Binder design against a PAS domain-containing protein

The target is a PAS domain-containing protein from Alphaproteobacteria: MSDSSSFVSDFSTGDFTSPLQVEFYNYLQKIKGERSMASRSDINPADIVKILPMIIIFDKVDNDYVVRLMGTRCADILGELTGVKLNSTAPGQEAIERFDWCVNNKKPYYHIKPLDKFNKKHLNSSAIVMPLSDNDNDVNKIILAHHFY

The starting minibinder is: SMIELMKEMIKMLMDGLDEIVKDEEDKKEFEELKERVEKADDEEKEELLIELMRLFFKVVFEEEGDEAVWDAVDSPIMRMMYKVLFRSYYSDDQ

Here is the predicted structure of the unmutated complex.
Amino acid sequence: MSDSSSFVSDFSTGDFTSPLQVEFYNYLQKIKGERSMASRSDINPADIVKILPMIIIFDKVDNDYVVRLMGTRCADILGELTGVKLNSTAPGQEAIERFDWCVNNKKPYYHIKPLDKFNKKHLNSSAIVMPLSDNDNDVNKIILAHHFY
Amino acid sequence: SMIELMKEMIKMLMDGLDEIVKDEEDKKEFEELKERVEKADDEEKEELLIELMRLFFKVVFEEEGDEAVWDAVDSPIMRMMYKVLFRSYYSDDQ
Repeated sequence: MSDSSSFVSDFSTGDFTSPLQVEFYNYLQKIKGERSMASRSDINPADIVKILPMIIIFDKVDNDYVVRLMGTRCADILGELTGVKLNSTAPGQEAIERFDWCVNNKKPYYHIKPLDKFNKKHLNSSAIVMPLSDNDNDVNKIILAHHFY
Repeated sequence: SMIELMKEMIKMLMDGLDEIVKDEEDKKEFEELKERVEKADDEEKEELLIELMRLFFKVVFEEEGDEAVWDAVDSPIMRMMYKVLFRSYYSDDQ
């Protein structure tokens, strides 16, 4: 277990490494209103222009997650993974337990980890990870916003 | 210079918006932004570029839907705009 990796379910926006993640989180809290979760259709990408390149959306499919949409900065750093299943890669398998927690609890989490295998200088990634639901009960998608630093 | 590049990108967005804005409410918003661009000093250019991008994506979303916005984010021009705008967030190997 890496000392530099963390998973935080009881975060505050003060814990975020990027002010853009704060804006994104606050936007989703606003549009969901009194519900537990926003839906994908509630999200207007024009309202989050600044962070679009850092977004990834996953579809929850059976017991796996599939990359549905991947922002260009994420693709530049992590590789183009649209259509890839999390269980088909080692980094994806590592994330499965955290995504399962998010789905089962219907709550966001904040995660930080190093990215030292991308052939470049040492990078870190933080992510605010949030569940989406079309009926405020069944999680059908996960959306996240990265910060690479 | 980064400021000259921002000015070029503002011009490209304004030209693009001239071609795609149709709704009267969006036209009004666009005219207000044009006035701000003409009055802006160099320090205000980044904020105005963001506002023009927001309006651009709003119009694309309204007319073509969600996936068209994400396709536009991936375009060479938008990739360049994001690199310029958010260089502190994208910088390590740029």

All structures and binding outcomes here are computational estimates, and none has been measured.

What happens when the binder carries the substitution R54T? It is predicted to be neutral. In helix 3, R54 rests against target A46 and forms a salt bridge with target D47, whereas threonine touches target V49 instead. The bridge seems dispensable, and the starting design remains the reference, the best design so far.

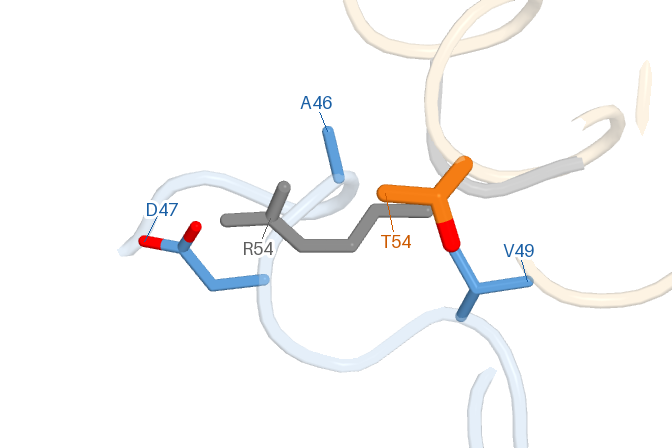
R54T beside target A46, D47 and V49, with the old side chain gray, the new one orange and target residues blue. In every panel, a dashed line is a polar contact in that particular model; the text counts only contacts that most of the models share.

How does Y82L, in helix 5, fare? Predicted binding is stronger, and this candidate becomes the reference. Tyrosine hydrogen-bonds to the backbone of target V49 and lies against P53, while leucine meets the target's L52. Binder D74 and F86 gain contacts with target L69 and V49, respectively, though I50 leaves target K50 and the R54 salt bridge opens. A smaller side chain may let the helix settle better on this nonpolar patch.

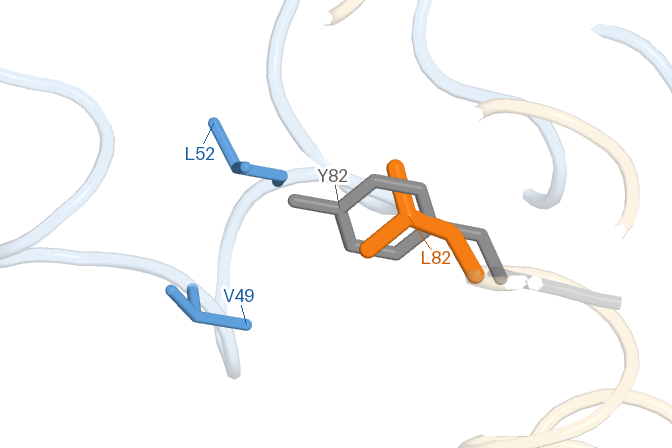
Y82L with target V49 and L52.

What does F57T do in helix 3? The modelled interface deteriorates sharply. The phenylalanine covers target P45, A46, V49 and L52, and with threonine no reliable binding arrangement emerges. A short, polar side chain probably cannot cover the same hydrophobic surface.

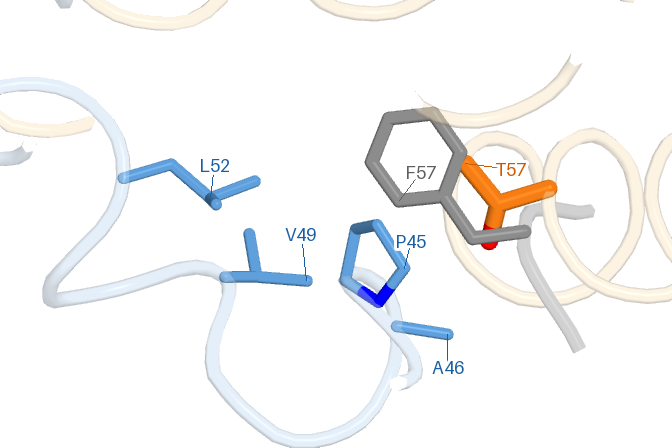
F57T with target P45, A46, V49 and L52.

And F86G, in helix 5? Predicted binding is about the same, so the reference stays. The ring lies across target V49, K50 and P53, whereas glycine only grazes P53. Binder I50 now reaches target V49 and K50, and binder Y89 also reaches K50, which may make up for the missing ring.

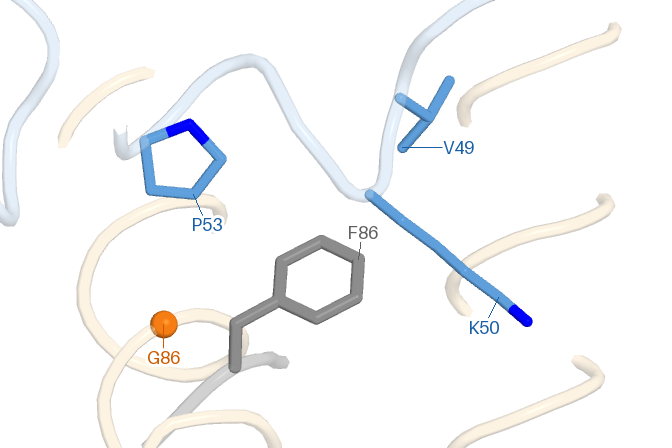
F86G with target V49, K50 and P53.

Does I20L make a difference? It is predicted to be neutral and is not kept. Neither side chain at this helix 1 position stays in contact with the target, and the two are alike in size and hydrophobicity.

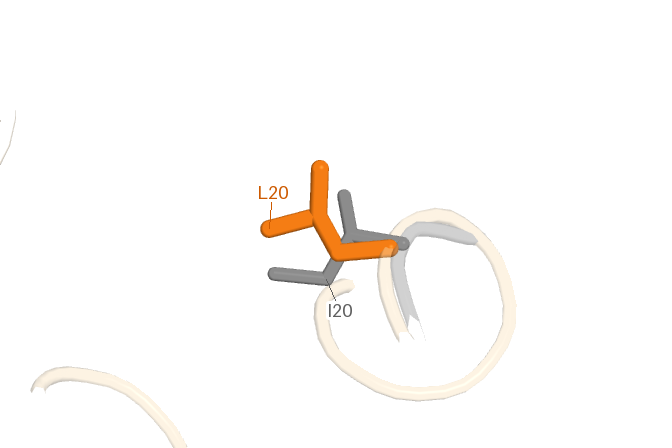
I20L, with no target residue near enough to draw.

What comes of combining M53W, D66W and F86W? Together they are expected to reduce affinity greatly. In the reference, M53 touches target V49, D66 in helix 4 pairs with target R40 and touches S41, and F86 covers target V49, K50 and P53. The candidate has no dependable placement on the target. The bulky indole rings may crowd the interface, but the blame cannot be assigned to any one of them.

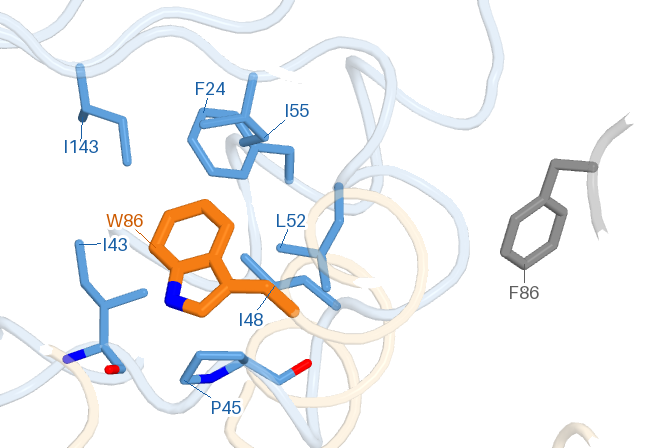
F86W laid onto the earlier design's pose, with target residues including I43, P45, I48 and L52.

How do R54S, F61R and F86G work together? The set is predicted to be beneficial and joins Y82L in the new reference. Where R54 simply leans on target A46, serine hydrogen-bonds to its backbone. Arginine at 61, in helix 3, keeps the phenylalanine's contact with target N44 and adds a hydrogen bond to the backbone of S41. G86 again only skims target P53, while binder I50 gains target V49 and K50, L82 gains P53, and D74 loses L69. Since F86G alone is neutral, the new hydrogen bonds are a plausible source of the gain, though neither R54S nor F61R is tested by itself.

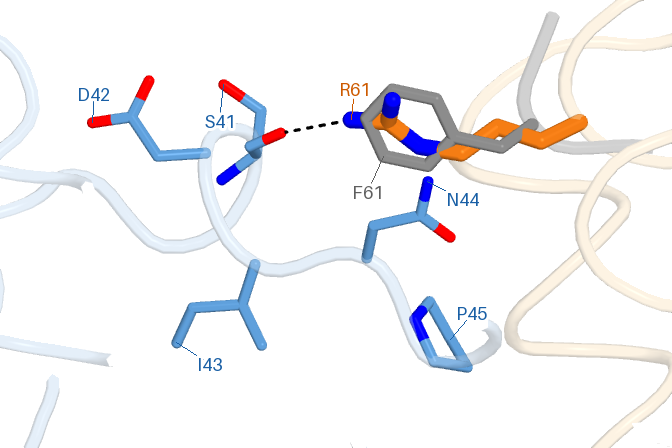
F61R with target S41, D42, I43, N44 and P45.

What is the effect of S54L? It is expected to hurt badly. Leucine sits against target A46 and V49 but cannot make serine's hydrogen bond. Binder I50 loses target V49 and K50, and D66 loses its salt bridge to target R40, although Y90 gains target P53. As arginine and threonine are both accommodated here in earlier designs, neither length nor the missing bond explains everything. A branched, wholly nonpolar group may wedge the surfaces out of alignment.

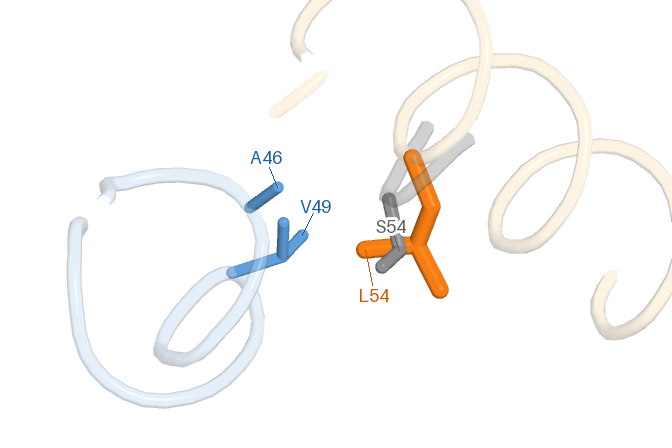
S54L with target A46 and V49.

What about D66S, L85Y and D92E? The modelled interface is essentially as good as before, and the reference stands. S66 still touches target S41 but gives up the bridge to R40. In helix 5, tyrosine trades L85's contact with target V49 for K50 and P53. In the terminal loop, glutamate fails to keep D92's bridge to target R73. Binder Y89 also leaves target K50, but W70 gains a hydrogen bond to the backbone of target R40 and K83 meets target T72, perhaps offsetting the losses.

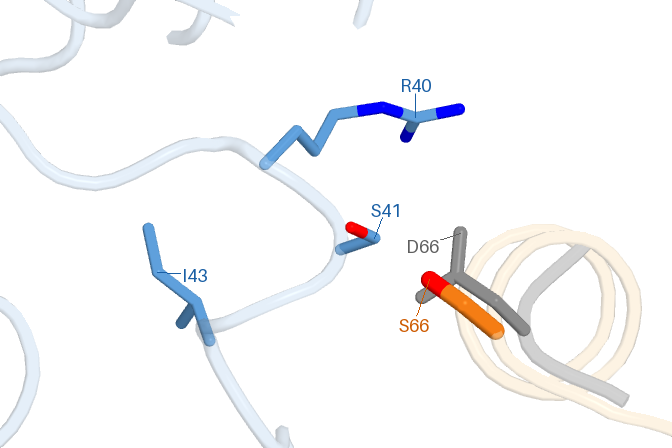
D66S with target R40, S41 and I43.

Where do R61Q, L82K and L85F lead? Predicted binding is much weaker. The binder shifts, and Q61 hydrogen-bonds to target R40 and touches S41, replacing arginine's bond to the S41 backbone and its contact with N44. K82 leaves target L52 and P53 and only brushes T72, while F85 loses target V49. Binder I50 and S54 lose their usual partners too, and new contacts, such as binder E67 pairing with target R68, do not appear to compensate. A charge on the nonpolar L52 patch is a reasonable suspect, but it is not isolated.

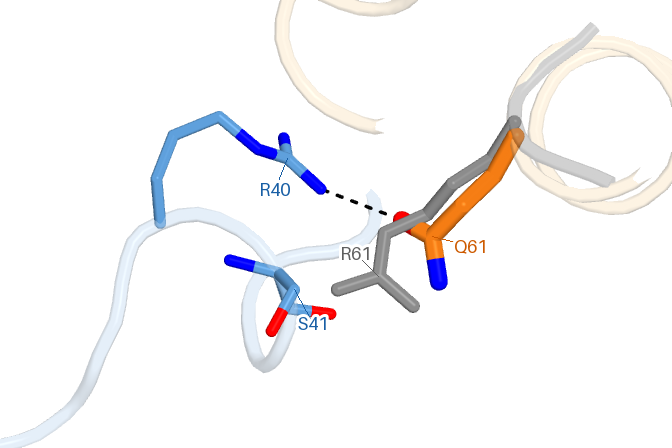
R61Q with target R40 and S41.

What follows from M14E, S91K and D92K? The combination is predicted to be deleterious. Positions 14, in helix 1, and 91, in the terminal loop, have no lasting target contact before or after. K92 loses the salt bridge to target R73, while binder V73 gains target L69, and L82 and K83 gain target T72. Because the candidate with D92E loses that bridge at no net cost, the contacts do not fully explain this result. The lysines may repel the target's arginine, or glutamate may unsettle the binder's fold.

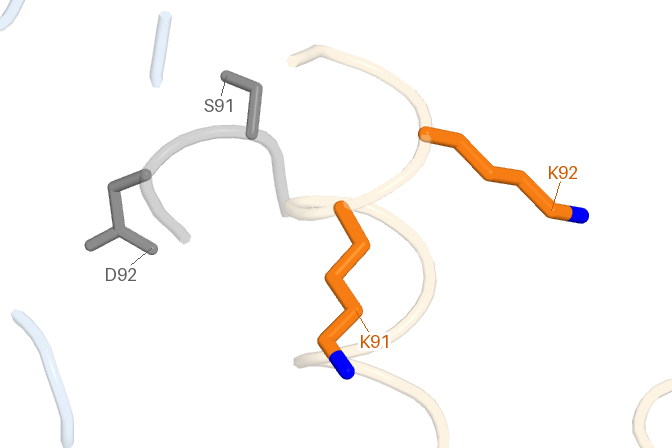
S91K and D92K, with no target residue near enough to draw.

How does the binder respond to I50V? No real change in affinity is expected, and isoleucine stays. Valine touches the same target residues from helix 3, V49 and K50, and binder D92 adds packing against target R73. The extra carbon of isoleucine seems to contribute little.

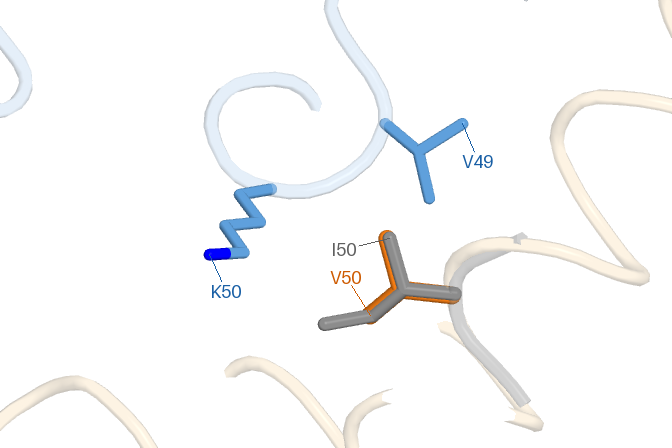
I50V with target V49 and K50.

What does M53L bring? It too is predicted to be neutral and is not carried forward. Leucine takes over methionine's contact with target V49, while binder K83 gains target T72 and L82 loses target P53. Either medium-sized hydrophobic residue appears to serve in this part of helix 3.

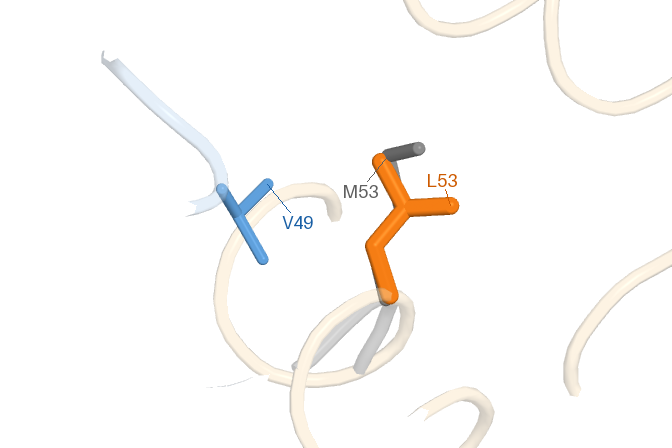
M53L with target V49.

How do E64K, L82Q and Y90L compare with the reference? Predicted binding is comparable, so none is adopted. Position 64 in helix 3 has no stable target contact with either charge. Q82 retains target L52 and P53 and also reaches T72, hydrogen-bonding to its backbone. In the terminal loop, L90 keeps tyrosine's contact with target R73 and adds M54. Binder D71 pairs with target R68, and Y89 bonds to the backbone of target K50. Position 82 can evidently be polar in this setting, perhaps because the uncharged amide finds a partner.

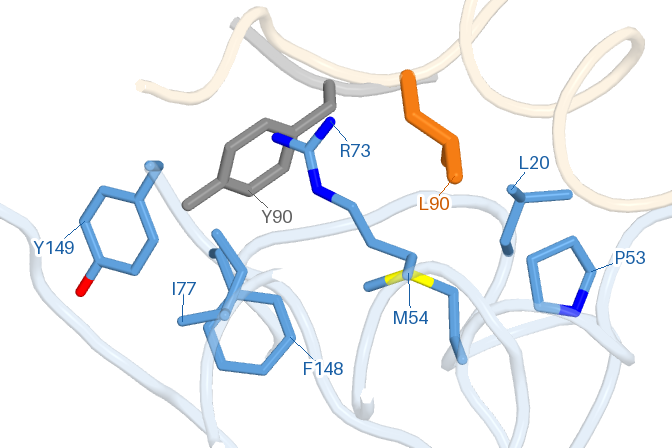
Y90L with target residues including P53, M54 and R73.

What is the result of W70K, in helix 4? It is predicted to be severely deleterious. The tryptophan nestles among target R40, I43, P45, L52, I57 and L69, and with lysine the binder finds no convincing position. The indole probably anchors the complex in this largely hydrophobic pocket, which a slender, charged chain would fill poorly, especially beside a positive arginine.

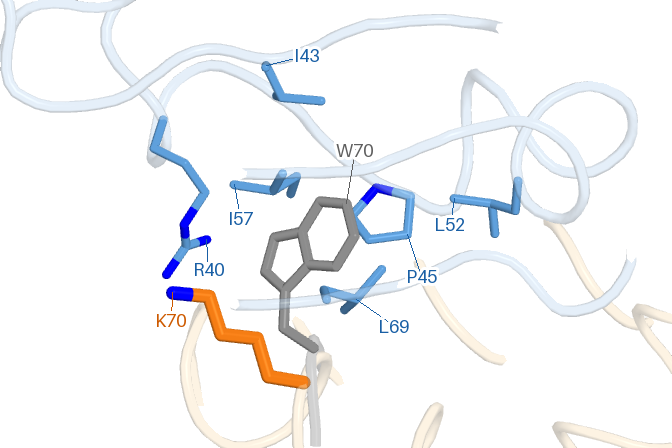
W70K laid onto the earlier design's pose, with target R40, I43, P45, L52, I57 and L69.

And if R61Y, Y90L and D92S are combined? The set is expected neither to help nor to hurt, leaving the reference in place. Y61 reproduces arginine's hydrogen bond to the target S41 backbone and its contact with N44, suggesting that a long-reaching donor matters more than charge. L90 touches target P53 and M54 as well as R73, while S92 lets go of R73. Binder D71, D74 and K83 pick up target R68, L69 and T72, respectively.

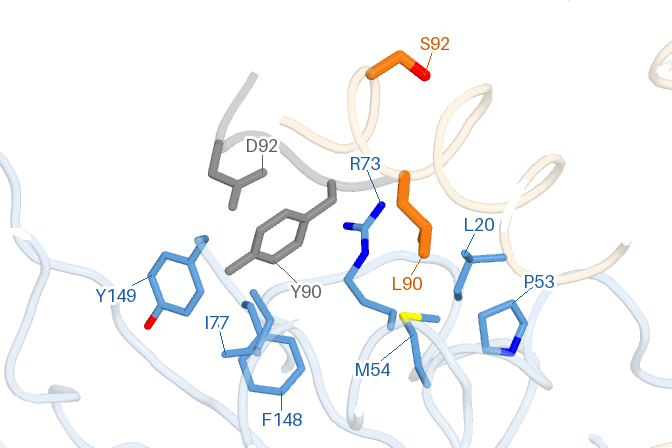
Y90L and D92S with target residues including P53, M54 and R73.

What do S54N, F57W and R79P do together? The modelled interface deteriorates markedly. The binder adopts a different orientation, with N54 off target A46 and just grazing E80, and W57 against target E80 and T82 instead of P45, A46 and V49. In helix 5, R79 hydrogen-bonds to the backbone of target M70, touches T72 and pairs with E80, all of which proline loses. Proline may distort the helix and tryptophan may be too large, but their effects cannot be separated from each other or from S54N.

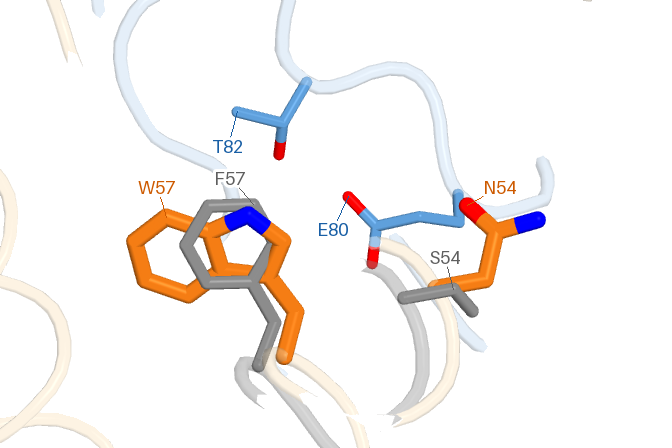
F57W and S54N with target E80 and T82.

What happens with K83A, Y90I and Q94D? Predicted affinity hardly moves, and the reference is retained. In helix 5, alanine replaces the K83 salt bridge to target D76 with packing and a backbone hydrogen bond at T72. I90 still touches target R73, and the terminal D94 loses glutamine's faint contact with target K121. This edge of the interface appears forgiving.

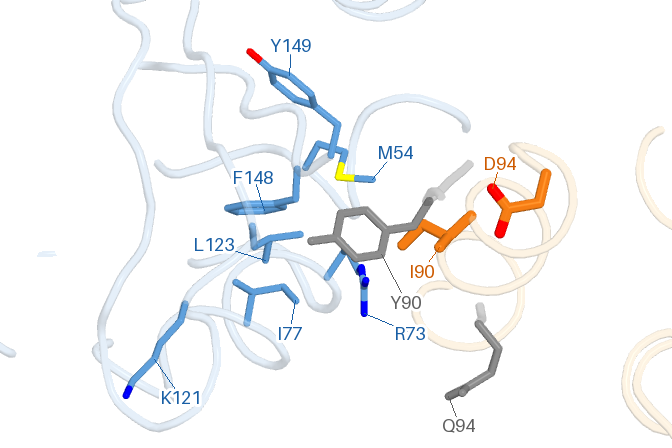
Y90I and Q94D with target residues including M54, R73 and K121.

Which design comes out best? It carries R54S, F61R, Y82L and F86G, has a confidently modelled interface, and is predicted to bind far more strongly than the starting design. Its sequence is: SMIELMKEMIKMLMDGLDEIVKDEEDKKEFEELKERVEKADDEEKEELLIELMSLFFKVVREEEGDEAVWDAVDSPIMRMMLKVLGRSYYSDDQ

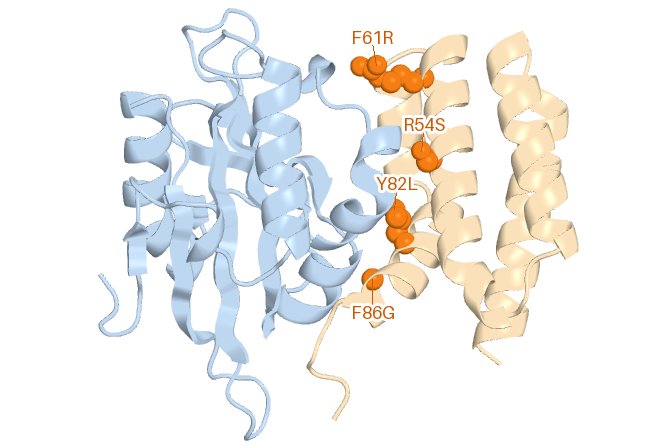
The final complex, with the target pale blue, the binder pale orange and side chains that differ from the start as orange spheres.

So what does this target want from a binder? The predictions favor a hydrophobic center, with binder W70 in the pocket around target I43, P45, L52, I57 and L69, and binder F57 over target P45, A46 and V49. Medium-sized nonpolar residues at binder positions 50 and 53 cover target V49. Leucine is preferred to tyrosine at 82, beside target L52, and 86 needs no side chain.

Around that center, the predictions favor groups that hydrogen-bond to the target's backbone: serine at 54 for A46, and arginine or possibly tyrosine at 61 for S41. Binder R79 is worth keeping, though it is never changed alone, while the salt bridges from 66, 83 and 92 look individually replaceable. The clearest things to avoid are threonine at 57, lysine at 70 and leucine at 54. Evidence from combinations also argues for caution with added tryptophans, lysine at 82 or near target R73, and proline in helix 5.